The target is Cysteine-rich DPF motif domain-containing protein 1, from Acanthomorphata.

Target sequence, possibly a single domain: MERATSEPCQKTFTCQLCDLSSPFTYYGQKPPNTRAIVLLEECFVTQDPFSPDREKFLVLGSTCSLCNRCVCVGSDCSIFYTKRFCMQCVNKHLQQFPPQIQSELSKKKQNCKSATS

Starting minibinder: GRLKFIFESYFHIVIQELIRKDVPLAFEFQNKYQRVMNGASNDDDFKITEEDYDELMDSLDEVEDELGDDLDDDLEELIDGFKEILEKLAEKN

This is the structural model for those sequences.
Amino acid sequence: MERATSEPCQKTFTCQLCDLSSPFTYYGQKPPNTRAIVLLEECFVTQDPFSPDREKFLVLGSTCSLCNRCVCVGSDCSIFYTKRFCMQCVNKHLQQFPPQIQSELSKKKQNCKSATS
Amino acid sequence: GRLKFIFESYFHIVIQELIRKDVPLAFEFQNKYQRVMNGASNDDDFKITEEDYDELMDSLDEVEDELGDDLDDDLEELIDGFKEILEKLAEKN
Repeated sequence: MERATSEPCQKTFTCQLCDLSSPFTYYGQKPPNTRAIVLLEECFVTQDPFSPDREKFLVLGSTCSLCNRCVCVGSDCSIFYTKRFCMQCVNKHLQQFPPQIQSELSKKKQNCKSATS
Repeated sequence: GRLKFIFESYFHIVIQELIRKDVPLAFEFQNKYQRVMNGASNDDDFKITEEDYDELMDSLDEVEDELGDDLDDDLEELIDGFKEILEKLAEKN
């Protein structure tokens, strides 16, 4: 049972494929500290740890447009091809992607399925 | 690891802006990115080849030319950050 406090201290993004877990500071299409950037999807956003003095942001992930799983932007967990697709949905629906990227997605599928221990 | 994720994050911001601004080269850039990421190990020390670095940098230069006046300060700063990350990923140690 959530007892939601008015405090914003428990905003945590968790990738449902790789279990990456990170606090996030914003969810939406217009990240803070930008004037002109508009994302094509609602994303979980956090401060860039490599550039704290520049106050840049990082996109952590978003939801898969097919299954609504929350997935990170890591290349093993999702792709963005006009919309975000988790790698499980990519594998199920590979034939629905354009031929040019099917070859590359097929290679990624092989790496994902490499059940090497 | 962490540098790879930051690279992936920057790419996804940049590509979404290019698609939103209807840049014709956006999908070519994405295909090159996907090829680079497919060839990379997902081990701790993700690195890219000098050839991959040159190809991505050239593609970004073409994208910036296509953007012209649509290249706002926020997007320019993001592309600069992406290029910084590319340089780190292409370093040999």

Every structure and outcome here comes from computational prediction, not from measurement.

## Design 1: F27L

Give me a call on F27L: keep, cut, or indifferent?

Result: Indifferent; predicted binding is flat. Phe27, in the binder's second helix, rests against target Tyr81 and Thr82. Leucine keeps Tyr81 and trades Thr82 for Gln100 and Ile101, so one hydrophobic arrangement seems to replace another. The starting design remains the incumbent, our best so far.

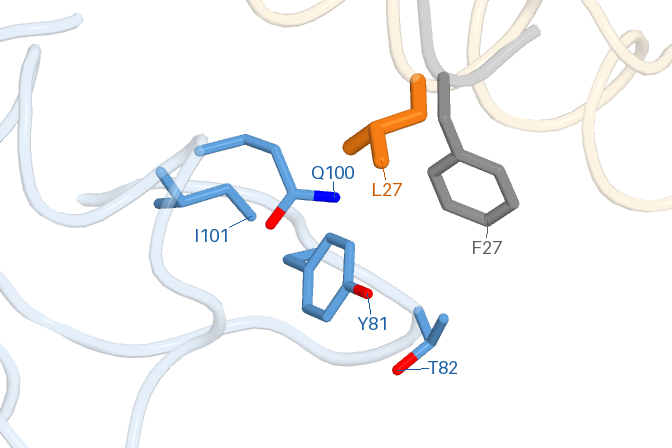
F27L beside target Tyr81, Thr82, Gln100 and Ile101, with the old side chain gray, the new one orange and target residues blue. These views use one predicted model apiece and draw its polar contacts as dashes; a bond that most other predictions lack is treated as absent in the text.

## Design 2: D74S

Which direction does predicted binding move with D74S?

Result: Nowhere; it stays flat. Asp74, in the binder's fourth helix, touches target Thr34 and Ile37 and hydrogen-bonds to the backbone of Arg35 and Ala36. The shorter serine keeps only Ile37, while binder Asn31 picks up target Gln100. Those hydrogen bonds appear dispensable here, but Asp74 stays.

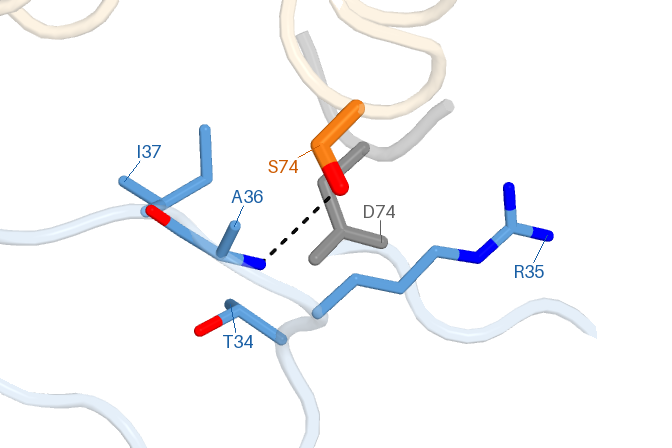
D74S with target Thr34, Arg35, Ala36 and Ile37.

## Design 3: L3R

Claim: the L3R variant and the incumbent are predicted to bind about equally. True or false?

Result: True, about equally. Neither leucine nor arginine at this position in the binder's first helix holds a steady contact with the target, which probably explains the indifference. Leu3 stays.

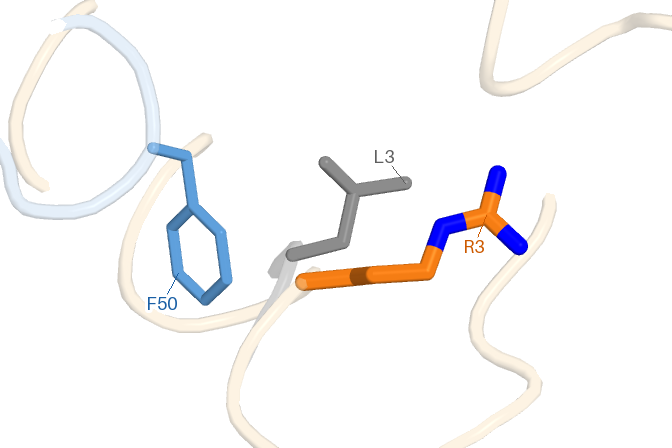
L3R with target Phe50.

## Design 4: H12D

So if I introduce H12D, does predicted binding go down?

Result: No, it goes up. His12, in the binder's first helix, lies against target Val73 and Phe80. Aspartate gives up Phe80, keeps Val73 and forms a salt bridge with target Arg84. Pairing that positive charge with a carboxylate is the likely benefit, though binder Gln30 and Gln34 also gain contacts. H12D enters the incumbent.

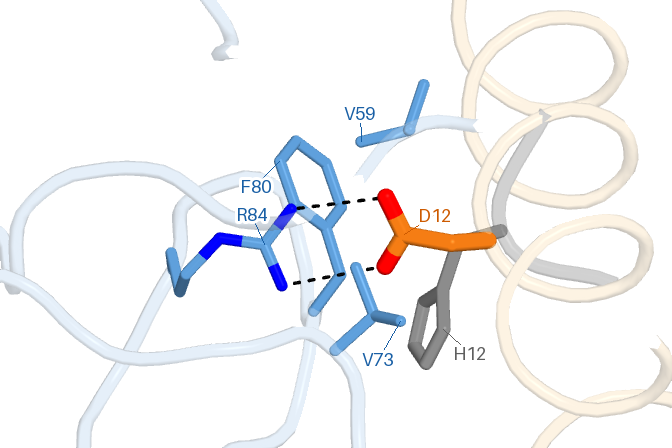
H12D with target Val59, Val73, Phe80 and Arg84.

## Design 5: N38L

Determine whether N38L retains, exceeds, or falls short of the incumbent's predicted binding.

Result: Retains it. Asn38, in the binder's second helix, hydrogen-bonds to Glu104 and Lys108 on a target helix. Leucine cannot make those bonds and instead nestles against Glu104 and Leu105. Nonpolar contact apparently makes up for the polar loss, and Asn38 stays.

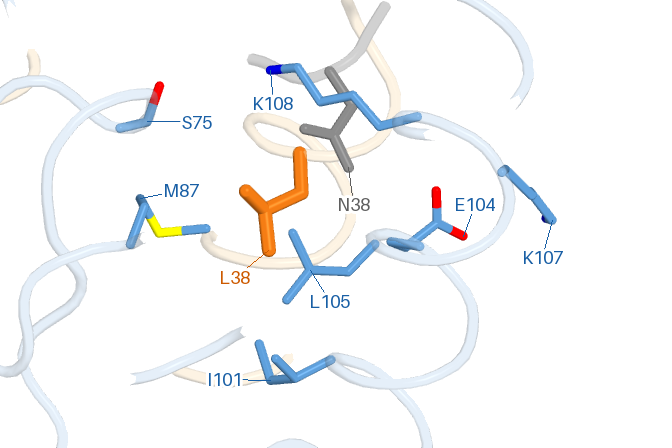
N38L with target Glu104, Leu105, Lys108 and neighbors.

## Design 6: E84Q

What is your call on E84Q: keep, cut, or indifferent?

Result: Indifferent; computed binding is flat. Glu84, in the binder's fourth helix, pairs with target Arg54 in the starting model but has no stable partner in the incumbent. Glutamine finds none either, so removing the charge seems to cost nothing. The incumbent stands.

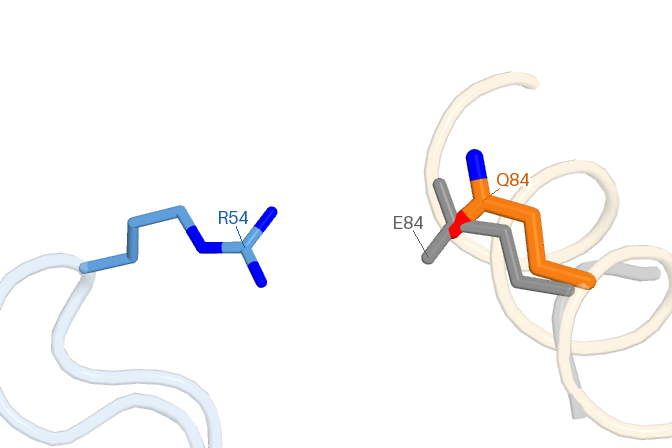
E84Q with target Arg54.

## Design 7: R2K and D73E

Which way does predicted binding move with R2K and D73E?

Result: Nowhere; it stays level. At the start of the binder's first helix, lysine loses the contact Arg2 makes with target Phe50. In the fourth helix, Glu73 reaches a salt bridge with target Arg35 that the incumbent's shorter aspartate lacks. The effects may cancel, or both may be small. Neither substitution is kept.

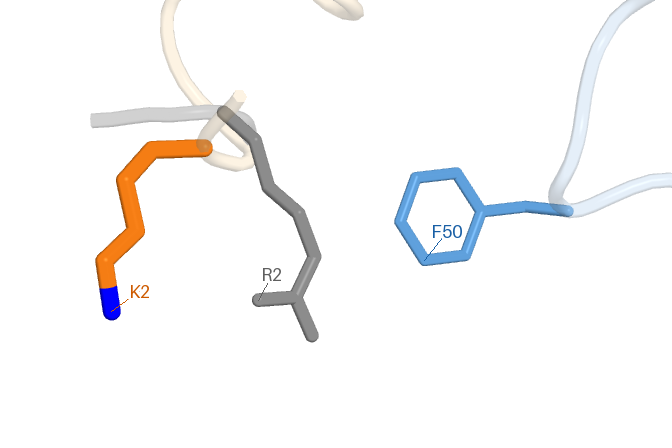
R2K with target Phe50.

## Design 8: R2L and I15K

Claim: with R2L and I15K, predicted binding about equals the incumbent's. True or false?

Result: False; the variant is predicted to bind worse. Binder Leu2 only grazes target Pro49 and Phe50. In the first helix, Ile15 lies against target Phe80, whereas lysine hydrogen-bonds to its backbone, and binder Gln30 loses its own bond to that backbone. A charge may suit this hydrophobic spot poorly, but the substitutions are not tested apart. Both are dropped.

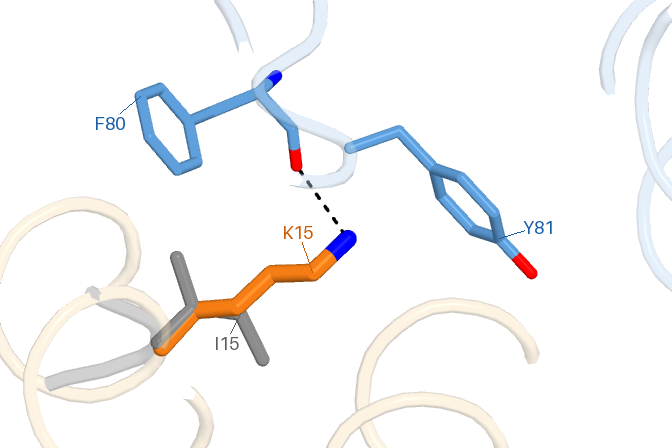
I15K with target Phe80 and Tyr81.

## Design 9: E8L, S9A and Q30E

If I introduce E8L, S9A and Q30E, does predicted binding go down?

Result: Yes, it drops. Each substitution removes hydrogen bonding: binder Glu8 to target Ser75, Ser9 to the Val59 backbone, and Gln30 to the Phe80 backbone. Leucine and alanine have no polar side-chain groups, and glutamate lacks glutamine's hydrogen-bond donor. These losses plausibly explain the fall, though we cannot apportion it. All three are rejected.

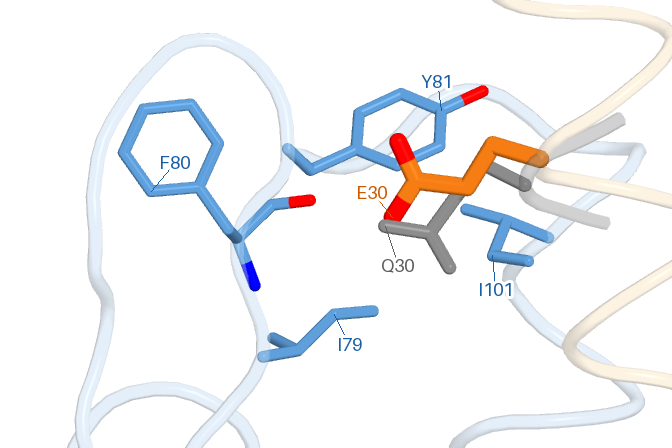
Q30E with target Ile79, Phe80, Tyr81 and Ile101.

## Design 10: I19Y and D74E

Determine whether I19Y with D74E retains, exceeds, or falls short of the incumbent's predicted binding.

Result: Exceeds it. In the binder's first helix, Ile19 touches target Leu40, Phe80 and Thr82; tyrosine settles against Tyr81 and Thr82. Binder Phe27 meanwhile shifts from Thr82 toward Pro98, Gln100 and Ile101.

Glu74 keeps aspartate's hydrogen bonds to the backbone of target Arg35 and Ala36 and adds one at Ile37. A longer reach into this loop and a broader aromatic surface could each help. Both substitutions are carried forward.

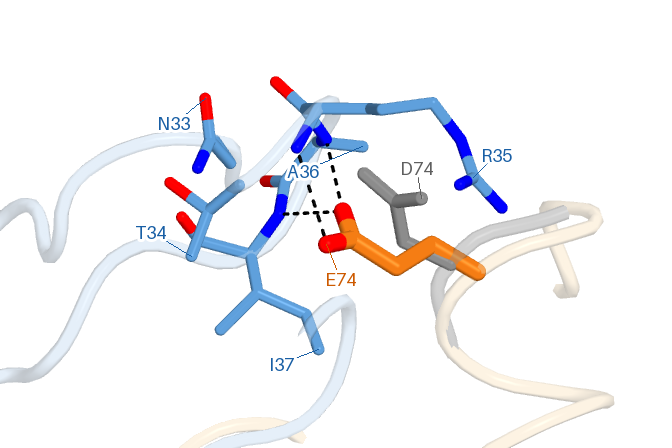
D74E with the target loop from Asn33 to Ile37.

## Design 11: E17Q, N31M and R35E

Give me a call on E17Q, N31M and R35E together: keep, cut, or indifferent?

Result: Keep; predicted binding improves. Binder Gln17 preserves glutamate's contacts with target Ile37 and the Val38 backbone. In the second helix, Met31 keeps asparagine's contact with target Gln100 and adds the hydrophobic Ile101.

R35E, however, turns a salt bridge with target Glu104 into a meeting of like charges, which ought to be unfavorable. Methionine's packing may outweigh that, but the contacts do not settle the credit. All three join the incumbent.

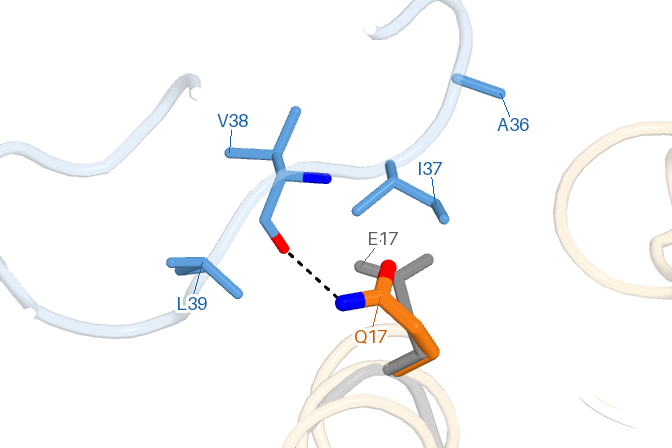
E17Q with target Ala36, Ile37, Val38 and Leu39.

## Design 12: I13M and L78M

Which direction does predicted binding move with I13M and L78M?

Result: Downward. Ile13, in the binder's first helix, sits on Phe57 and Val59 of a target strand, and methionine adds Leu58. In the fourth helix, Met78 keeps leucine's contact with target Ile37 and adds Phe57. Extra contacts do not explain a decline; perhaps the flexible methionines fit less snugly than branched side chains. Neither is kept.

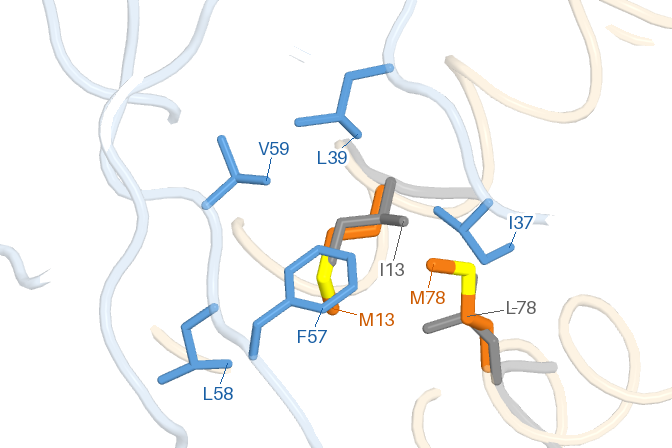
I13M and L78M with target Ile37, Leu39, Phe57, Leu58 and Val59.

## Design 13: K4R and I13M

Claim: K4R with I13M leaves predicted binding about where it is. True or false?

Result: False; computed binding is worse. Binder Lys4 only brushes target Ser75 and Asp76, while arginine hydrogen-bonds to the first and forms a salt bridge with the second. Met13 keeps Phe57 and Val59, but binder Gln17, Arg20 and Glu74 each lose a contact with the target's Thr34–Ile37 loop. That loosening may outweigh the new bonds. The incumbent stands.

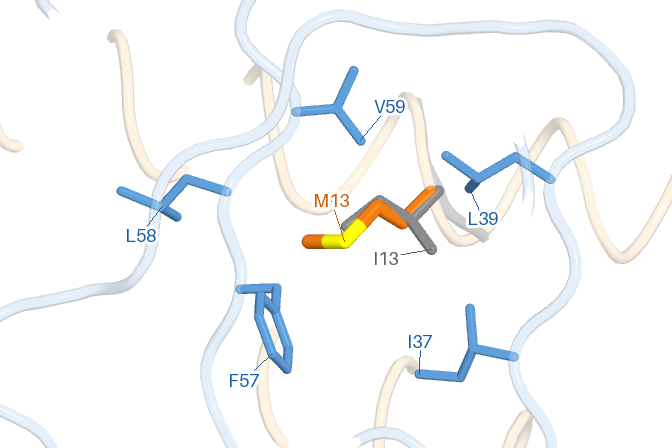
I13M with target Ile37, Leu39, Phe57, Leu58 and Val59.

## Design 14: K4R, I13M and Q34M

So if I introduce K4R, I13M and Q34M, does predicted binding go down?

Result: No, it holds steady. Binder Arg4 bonds to target Ser75, and Met13 touches Phe57, Leu58 and Val59. In the second helix, Gln34 only skims the target, whereas methionine meets Ile101 and Leu105, and the loop contacts lost in design 13 survive. Q34M is the only difference between the two designs, so it appears to compensate here. None is adopted.

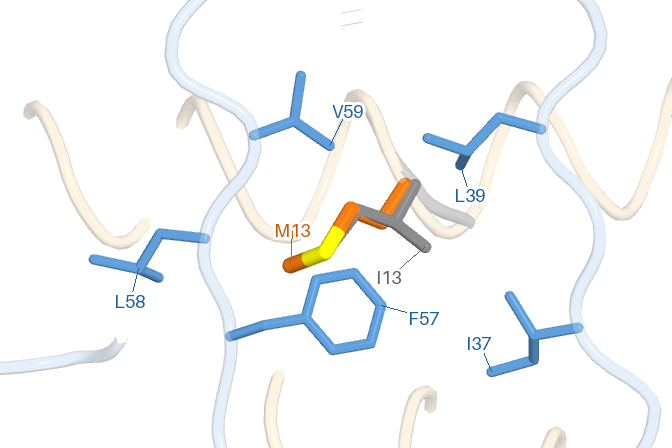
I13M with target Ile37, Leu39, Phe57, Leu58 and Val59.

## Design 15: R20L, L78M and E91D

Does the variant with R20L, L78M and E91D retain, exceed, or fall short of the incumbent's predicted binding?

Result: Retains it. Arg20, in the binder's first helix, hydrogen-bonds to the backbone of target Ala36 and Val38; leucine keeps only a contact with Leu40. Binder Met78 has a lighter hold on target Ile37 than leucine does, and position 91 has no steady contact either way. The contacts do not explain why these losses are tolerated. The incumbent is unchanged.

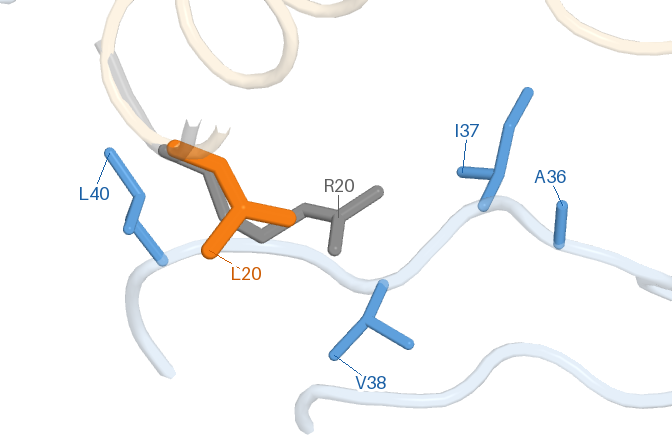
R20L with target Ala36, Ile37, Val38 and Leu40.

## Design 16: F27Y and E74R

Your call on F27Y with E74R: keep, cut, or indifferent?

Result: Cut; predicted binding worsens. Binder Tyr27 keeps all of phenylalanine's contacts and adds a hydrogen bond to target Gln100. Arg74 loses glutamate's backbone bonds and touches only target Arg35, itself positive. Binder Gln17 and Arg20 also lose contacts with that loop, making E74R the likelier culprit, though it is not isolated.

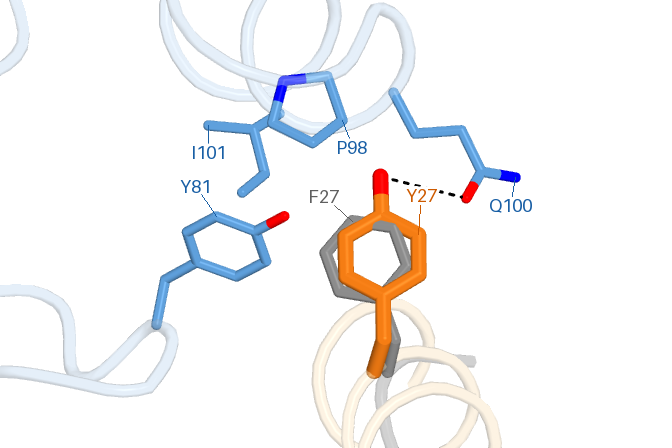
F27Y with target Tyr81, Pro98, Gln100 and Ile101.

## Design 17: E35I and E74L

Which way does predicted binding move with E35I and E74L?

Result: Downward. Binder Ile35 stays against target Glu104 and removes the like-charge pairing, which should help if anything. Leu74 keeps only target Ile37 and cannot hydrogen-bond through its side chain, and binder Arg20 loses both its backbone bonds too. Since D74S and the R20L design each tolerate lost bonds, the wider loosening of the loop may be what matters. Both substitutions are dropped.

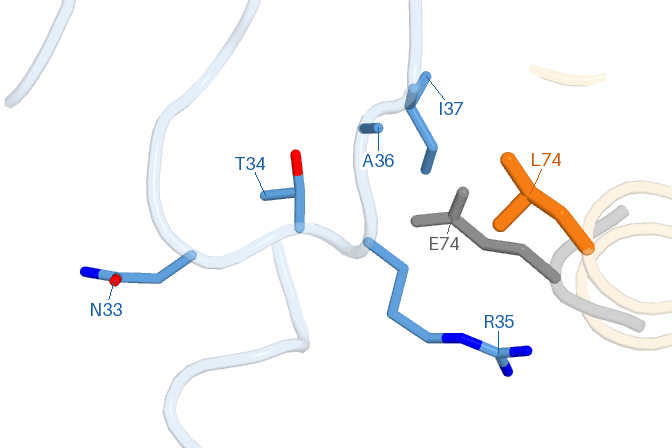
E74L with the target loop from Asn33 to Ile37.

## Design 18: Q34M

Claim: Q34M alone and the incumbent are predicted to bind about equally. True or false?

Result: True, about equally. Methionine replaces glutamine's glancing contacts with packing against target Ile101, while binder Gln30 loses target Ile79. This looks like an even trade, so the benefit in design 14 seems to depend on the accompanying substitutions. Gln34 stays.

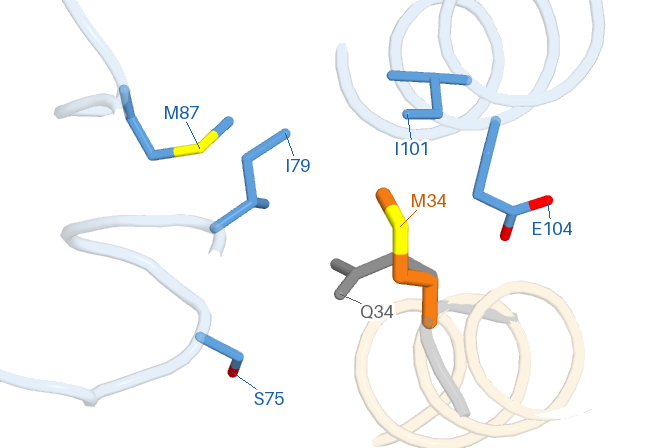
Q34M with target Ser75, Ile79, Met87, Ile101 and Glu104.

## Design 19: I13M

If I introduce I13M by itself, does predicted binding go down?

Result: Yes, it drops. Methionine still touches target Phe57 and Val59, but binder Gln17, Arg20 and Glu74 lose the same loop contacts as in design 13. Isoleucine's compact, branched shape may seat the helix better. This substitution could therefore account for the declines in designs 12 and 13, although design 14 shows that it can be offset. Ile13 stays.

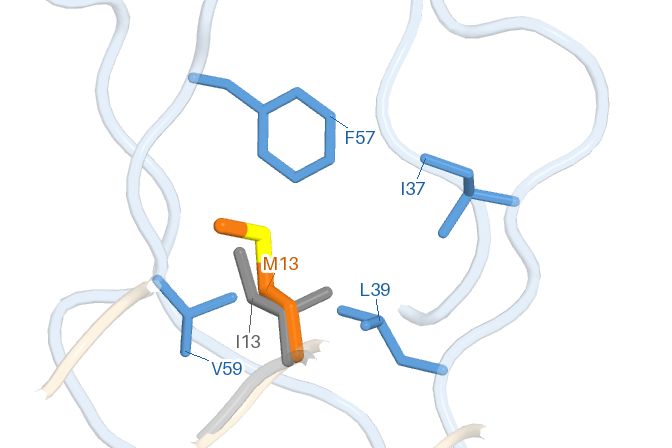
I13M with target Ile37, Leu39, Phe57 and Val59.

## What the target wants

The best overall is design 11, carrying H12D, E17Q, I19Y, N31M, R35E and D74E. It is predicted to bind far better than the starting design, with a confidently modelled interface.

Final sequence: GRLKFIFESYFDIVIQQLYRKDVPLAFEFQMKYQEVMNGASNDDDFKITEEDYDELMDSLDEVEDELGDDLDDELEELIDGFKEILEKLAEKN

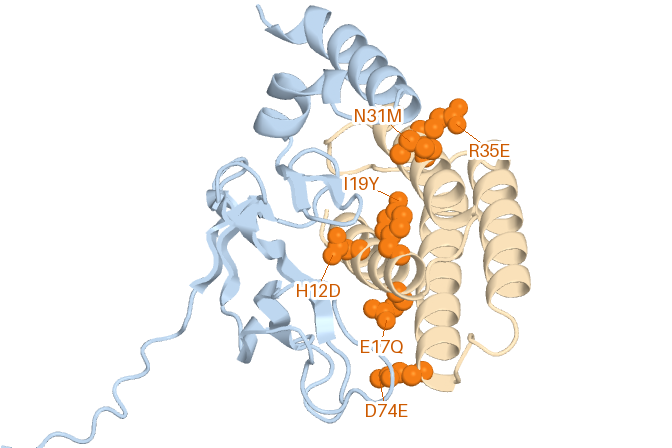
The final complex, target pale blue and binder pale orange, with side chains that differ from the start as orange spheres.

The predictions favor a first helix that lays hydrophobic side chains on the target's strands: isoleucine at binder position 13 against Phe57 and Val59, and probably at 15 against Phe80. Binder Phe5, Ile6 and Tyr10 also pack here but are never varied. Polar partners sit among them, most clearly Asp12 opposite target Arg84. Binder Glu8, Ser9 and the second helix's Gln30 supply hydrogen bonds that seem worth keeping as a group.

The favored designs also cover target Tyr81, Gln100 and Ile101 with large, mostly nonpolar side chains at binder positions 19, 27 and 31, and offer Glu74 to the backbone of the target's Arg35–Ile37 loop. The gains involving Tyr19, Met31 and Glu74 come from combined substitutions, so their individual worth is uncertain.

The predictions argue against methionine at binder position 13 and, less directly, against lysine at 15 and arginine or leucine at 74. Positions 3, 34, 38 and 84 tolerate the substitutions tried. An added contact is no guarantee of better predicted binding, especially when neighboring residues lose theirs.